The binder covers a mostly helical surface on a dinitrogenase iron-molybdenum cofactor biosynthesis domain-containing protein from a Candidatus Acetothermia bacterium. Two target helices supply valines, an alanine and several polar side chains, bordered by glycine-containing loops.

Target sequence: MRIAITSLGAGLGARLDPHFGKCKQLLIIDDNDRFDAWHSPTGGDSGGQGVSLAARLTGTECDAIITGVINPQAYDVLRESGIAVYLADKGSILELVELARNGSLQPSTREQVESSFSARSAECHQATDSG

Starting binder, an 85-residue minibinder: SYYLYRYYWENGVSPVELARRAAETKKYVERLIIIAVLMDRPEMKSKEKAKEVYDVFKEAGISDEKLKDILRAFYDDFLEILNKQ

In silico complex, binder last:
Amino acid sequence: MRIAITSLGAGLGARLDPHFGKCKQLLIIDDNDRFDAWHSPTGGDSGGQGVSLAARLTGTECDAIITGVINPQAYDVLRESGIAVYLADKGSILELVELARNGSLQPSTREQVESSFSARSAECHQATDSG
Amino acid sequence: SYYLYRYYWENGVSPVELARRAAETKKYVERLIIIAVLMDRPEMKSKEKAKEVYDVFKEAGISDEKLKDILRAFYDDFLEILNKQ
């Protein structure tokens, strides 16, 4: 099972970065726990609020991705391409990958993705509202 | 299908041709993937190339309101490039 996961660090000893569209590291982990690390995969721009990253992932033959907050349009791209999406708010990379591999995680619904993304947007709007 | 991003990227299709294909594509996710390839092209860092792409959409009869619906999450990115100084 080839799994992508958004990460706070470049190695398997790191913890989840829950923010798909702004993650600074993305790990792509194969069946033998060999991995590639994509550094700043959004390139410092918005990247279509994560849709560009999702589209690039469709070319990597991943079976699943683990992240926390993701744009519903990016979710649609991943799901249409057969990539399962698992949402988690925190955890170690190794623990989350093992849970996905052993079937302990349920793939997220679009409604769960929308709810998670809307909660982040409301929180972000409150934090930046100076009026 | 699930290889669309790789297909459009590897076949070297220009931003102008990708814009034409996006304008003709009605399937939501397929269109998003075409636009993602378009916006990932190095040429699209250029205001001049963004203007050529904009002109393709206008020639296709696409209003600015409809363009926002077509570009979706990429709309603000596109406008930022188009309006560069």

Every structure here is computed, and every statement about binding rests on a predicted interface, with nothing measured. Each trial makes substitutions in the parent, the best binder so far, and is compared with it.

The first trial changes Val29 to Leu and Phe74 to Ile, and predicted binding is sharply reduced. In the parent, Val29 in helix 3 rests against the target's Asp76, Val77 and Glu80, while Phe74 in helix 6 lies on its Gly48, Val51 and Ser52. The variant has no reliable docked position, so neither substitution can be singled out.

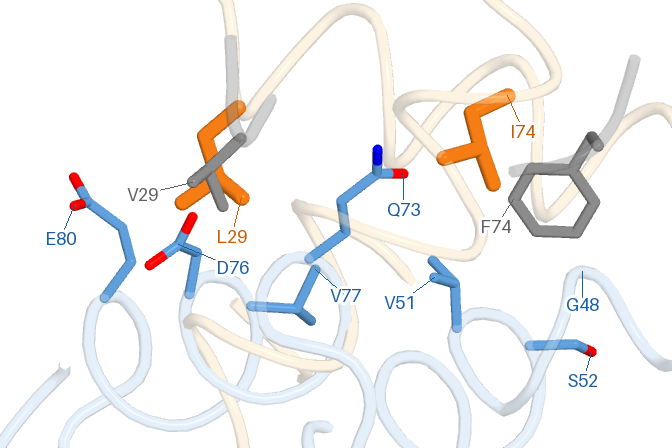
Val29 to Leu and Phe74 to Ile, laid onto the parent's pose near target Val51 and Val77, with old side chains gray, new ones orange and target residues blue. In every panel, a dashed line is a polar contact in that particular model; the text follows the consensus of the predictions, so the two can differ.

Assuming the binder acquires Phe74 to Met alone, the complex is predicted to be far less stable. The model again cannot place the binder with confidence. Methionine is hydrophobic but flexible, and probably cannot replace a flat ring against the target's Gly48 and Val51.

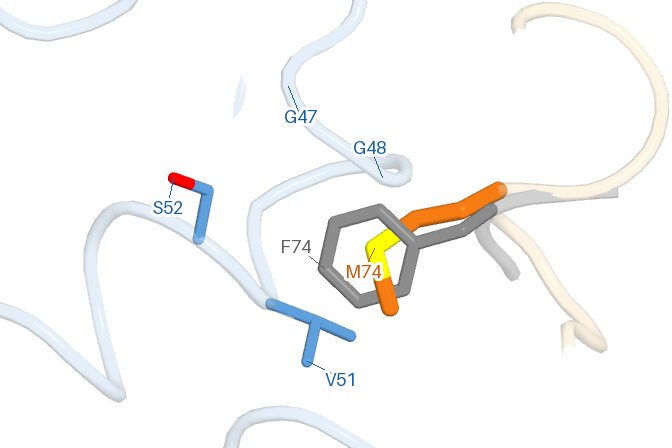
Phe74 to Met, laid onto the parent's pose beside target Gly48, Val51 and Ser52.

Relative to the parent, Tyr5 to Phe with Ile33 to Val seems, in the model, to strongly disfavor complex formation. Phe5 in helix 1 keeps the tyrosine's packing against target Ala55 and Arg56, but the shorter Val33 in helix 3 only grazes target Val77. Binder Tyr2 gains contact with target Thr58 and Gly59, while Asp40, Phe74 and Asp77 lose contacts with the target's Ser52 or Ser46. The binder may have shifted, through either substitution.

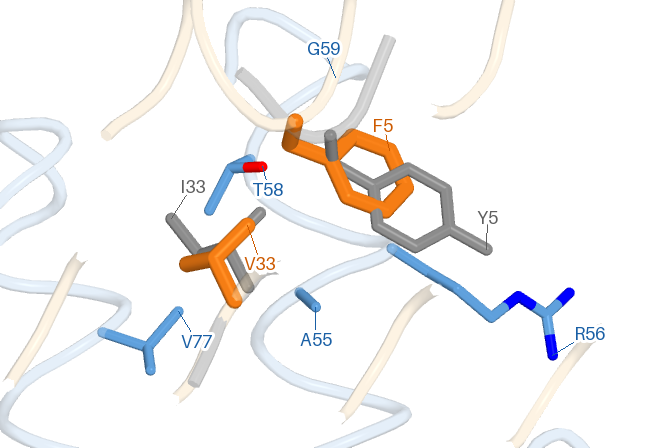
Tyr5 to Phe and Ile33 to Val, with target Ala55, Arg56 and Val77.

Predicted binding after Tyr2 to Lys and Arg20 to Lys is improved, and this variant becomes the parent. In the N-terminal loop, Lys2 keeps the tyrosine's contact with target Ser81 and adds a hydrogen bond from its own backbone to target Thr58. Position 20, in helix 2, has no lasting target contact with either side chain. Position 2 is the likelier source of the gain, although it is not isolated.

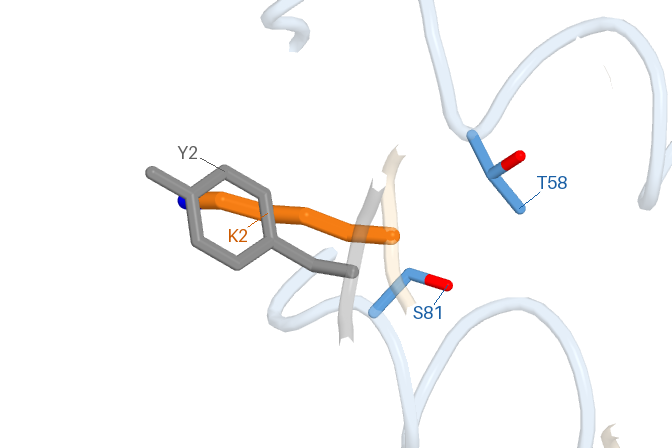
Tyr2 to Lys, with target Thr58 and Ser81.

With Asp77 to Tyr in helix 6, the complex is expected to be less stable. The aspartate hydrogen-bonds to target Ser46 and the backbone of target Gly48, whereas the tyrosine merely leans on target Asp45 and Ser46. Binder Tyr3 and Ala36 gain packing, and Leu32 loses target Val51. A compact acceptor apparently suits this loop better than a ring.

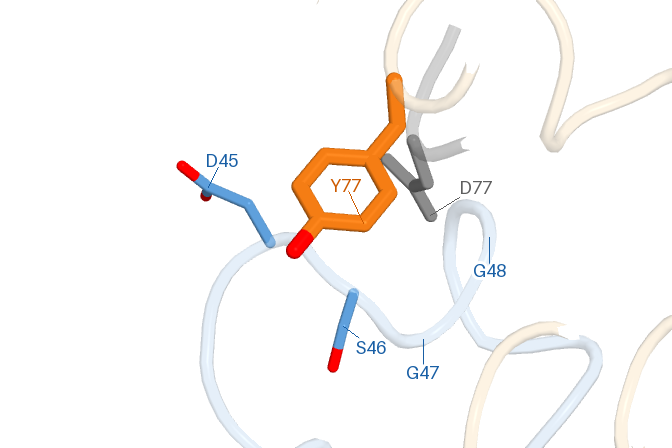
Asp77 to Tyr, with target Asp45, Ser46 and Gly48.

Ala73 to Trp with Phe74 to Thr is predicted to disfavor complex formation heavily. Ala73, in the loop before helix 6, touches target Gly48 and bonds through its backbone to target Gln73. The tryptophan lies against target Gln49 and Val51 instead, Thr74 makes no stable contact, and binder Asp77 loses its bond to Gly48. A ring next door evidently does not make up for these losses.

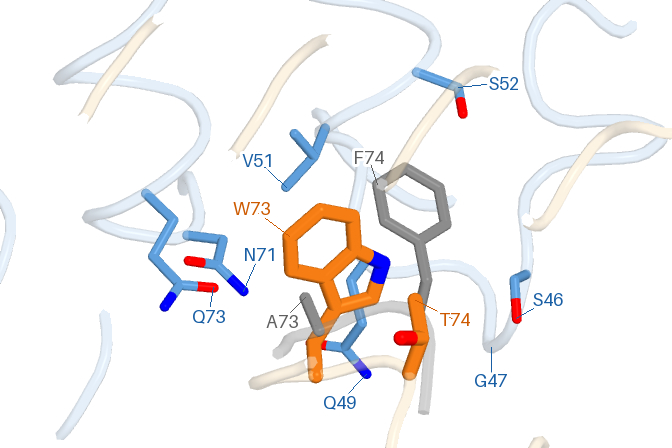
Ala73 to Trp and Phe74 to Thr, with target Gln49, Val51 and Gln73.

Modelled binding after Tyr28 to Asn and Phe74 to Leu is greatly reduced. The parent's Tyr28, in helix 3, both packs against and hydrogen-bonds to target Asp76, and the variant has no trustworthy pose. Losing the ring at 74 could be enough, so the importance of Tyr28 remains open.

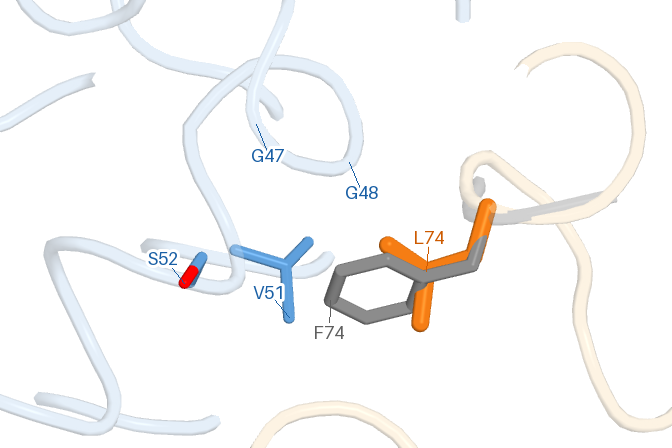
Phe74 to Leu, laid onto the parent's pose beside target Gly48, Val51 and Ser52.

If the binder acquires Lys2 to Pro, the complex is predicted to be about as stable as before, and the parent stays. Proline still touches target Ser81, but the backbone bond to target Thr58 disappears, as fits a residue without an amide hydrogen. That bond and the positive charge both look dispensable, which leaves the earlier gain without a clear explanation.

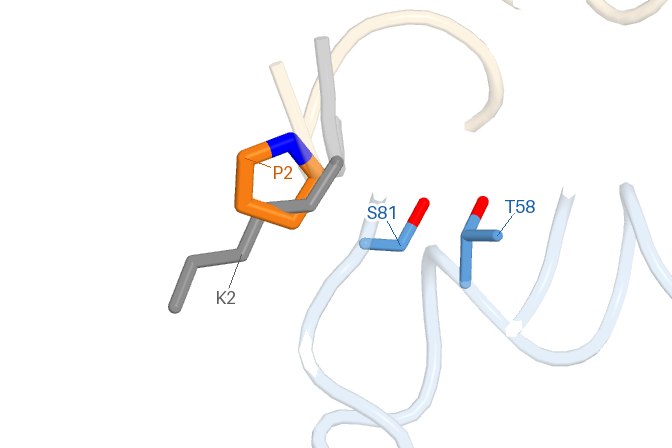
Lys2 to Pro, with target Thr58 and Ser81.

Against the parent, Phe74 to Ser appears in the model to strongly disfavor the complex. No dependable pose emerges. Serine is small and polar, and presumably leaves bare the patch of target Gly48, Val51 and Ser52 that the ring covers.

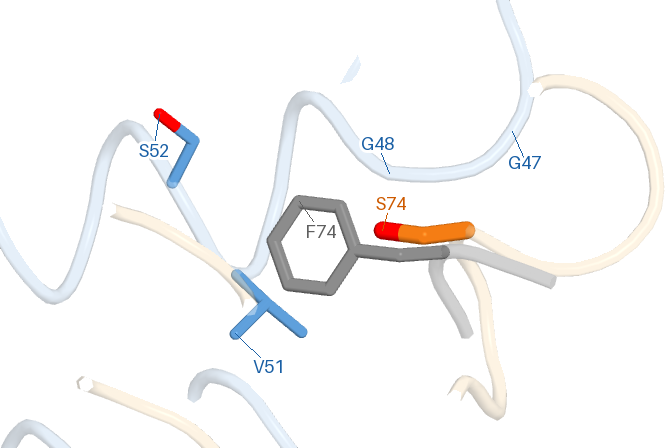
Phe74 to Ser, with target Gly48, Val51 and Ser52.

Predicted binding after Asp40 to Leu, in helix 3, is reduced. Leucine touches target Ser52 but cannot keep the aspartate's hydrogen bond to it, and binder Asp77 also loses its bond to target Ser46. These serine hydroxyls seem better served by polar partners.

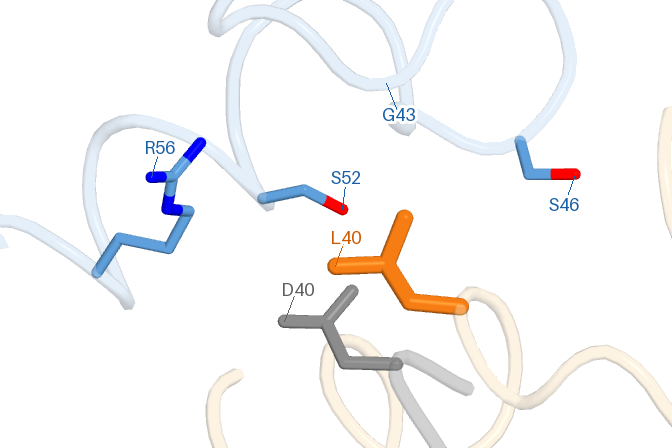
Asp40 to Leu, with target Ser46, Ser52 and Arg56.

Given Arg6 to Phe in helix 1, the modelled complex is less stable. Both side chains lie against target Gly59, but only arginine hydrogen-bonds to its backbone. The loss of a donor for that carbonyl is a plausible cause.

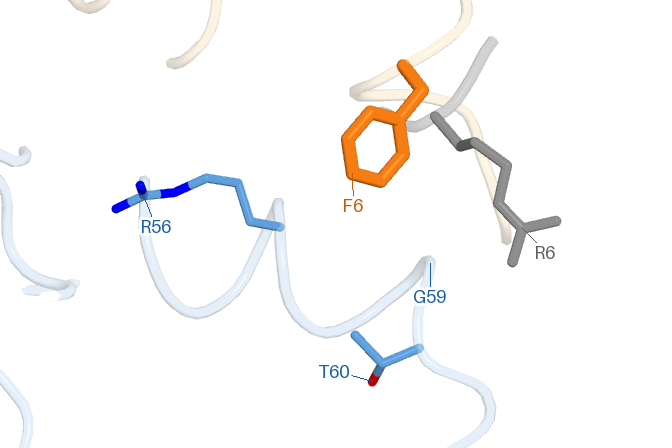
Arg6 to Phe, with target Arg56, Gly59 and Thr60.

Leu32 to Asn, in helix 3, is computed to disfavor complex formation severely. The parent's leucine spans target Val51 and Val77, and with asparagine the binder's placement becomes uncertain. An amide is probably a poor fit between valines that offer it no side-chain hydrogen bonds.

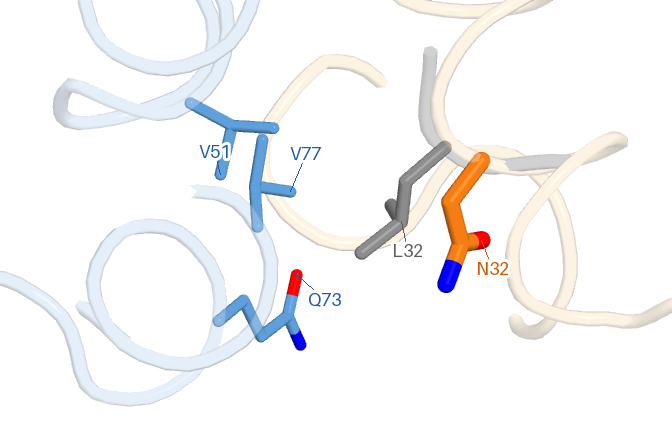
Leu32 to Asn, laid onto the parent's pose beside target Val51, Gln73 and Val77.

Predicted binding after the binder's Asp76 to Ile is essentially unchanged, and the substitution is not kept. This helix 6 aspartate only brushes target Asp129, and isoleucine finds no regular partner. The position appears to lie outside the working interface.

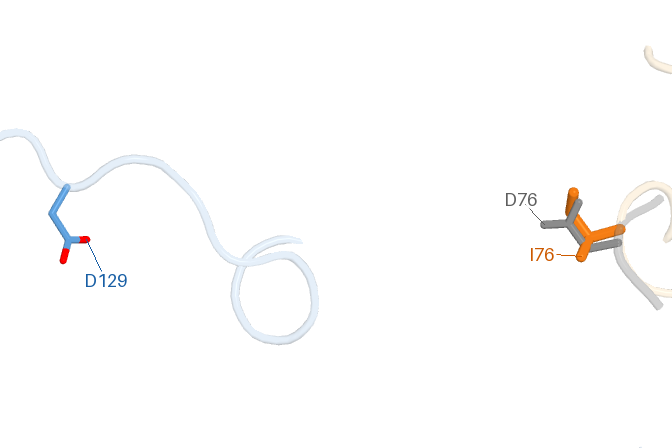
Binder Asp76 to Ile, with target Asp129.

Assuming the binder takes on Tyr5 to Lys and Asp40 to Asn, the complex is expected to be much less stable. The substitutions remove the ring from target Ala55 and Arg56 and the charge from the partner of target Ser52, and no convincing pose remains. Lysine might be repelled by Arg56, but the effects cannot be separated.

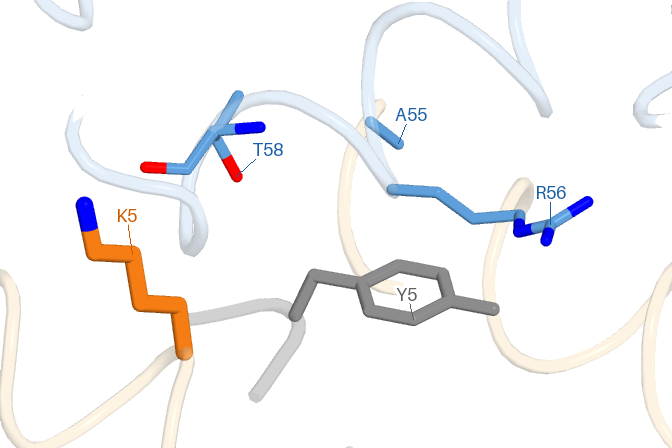
Tyr5 to Lys, laid onto the parent's pose beside target Ala55, Arg56 and Thr58.

Relative to the parent, Lys2 to Arg seems to leave predicted complex formation about the same, so lysine stays. Arginine keeps the backbone bond to target Thr58 and adds hydrogen bonds to the backbones of target Cys62 and Ser81. These bring no clear benefit, perhaps because bonds at an exposed edge compete with water.

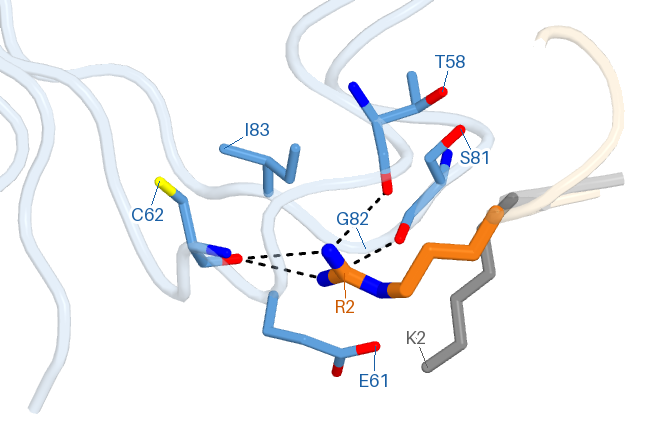
Lys2 to Arg, with target Thr58, Cys62 and Ser81.

Modelled binding after Arg72 to Gly is improved, and this variant becomes the parent. The arginine, in the loop before helix 6, presses against target Gln73, which glycine hardly reaches. Binder Tyr28 now hydrogen-bonds to that glutamine, Leu32 packs against it, and Tyr3 meets target Gly59. Removing the long side chain, or freeing the loop, may let helix 3 settle closer.

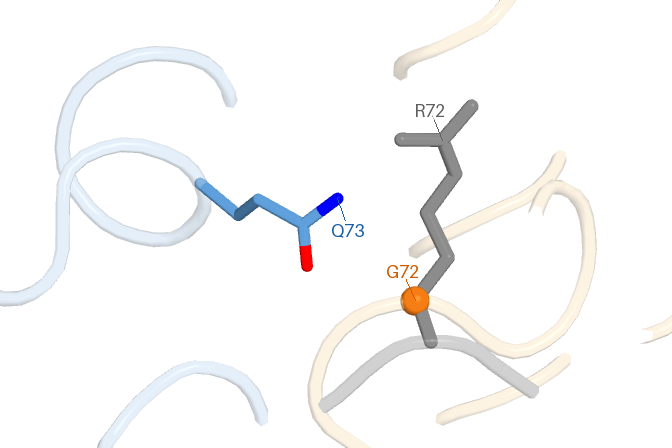
Arg72 to Gly, with target Gln73.

With Lys2 to Tyr and Ala73 to Asn, the complex is predicted to be far less stable. Tyr2 keeps the backbone bond to target Thr58 and lies along target Arg56, Thr58 and Gly59, but lacks the lysine's backbone bond to Gly59 and the salt bridge to target Glu61 seen in this parent. Asn73 bonds to target Asn71 and Gln73 while giving up alanine's contact with target Gly48. Binder Tyr28 loses its bond to Gln73, and Phe74 slips off target Gly47 and Ser52. The asparagine may displace the ring, but either substitution could be responsible.

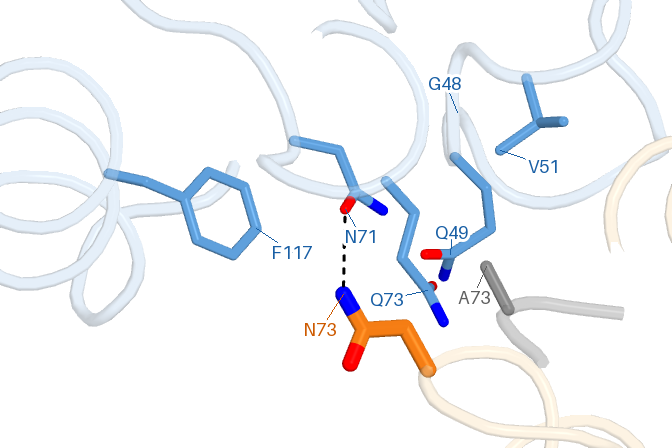
Ala73 to Asn, with target Gly48, Asn71 and Gln73.

The best design overall carries Tyr2 to Lys, Arg20 to Lys and Arg72 to Gly. Its interface is modelled with confidence, and it is predicted to bind far better than the starting design.

Final binder: SKYLYRYYWENGVSPVELAKRAAETKKYVERLIIIAVLMDRPEMKSKEKAKEVYDVFKEAGISDEKLKDILGAFYDDFLEILNKQ

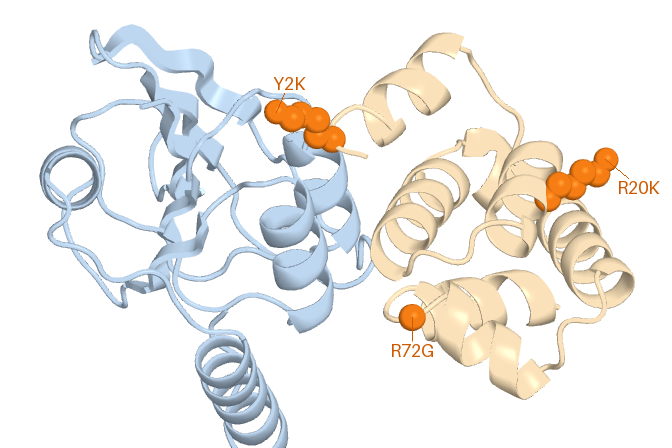
The final complex, with the target pale blue, the binder pale orange and side chains that differ from the start as orange spheres.

The predictions favor a hydrophobic center on this target: binder Phe74 over the target's Gly47, Gly48, Val51 and Ser52, and binder Leu32 against its Val77. Every variant lacking either fares far worse. Tyr5, Tyr28, Val29, Ile33 and a small Ala73 complete the binder's packing and are best retained, although each is tested only alongside another substitution.

Around that center, the predictions favor aspartates at binder positions 40 and 77 for target Ser52 and Ser46, and arginine at 6, although its bond to target Gly59 is not evident in the final model. Bulky hydrophobic or aromatic replacements at these positions are to be avoided. Glycine is preferred to arginine at 72, beside target Gln73. Before that change, binder position 2 accepts lysine, arginine or proline about equally, and position 76 tolerates isoleucine. The models favor preserving the central fit over adding contacts at the rim.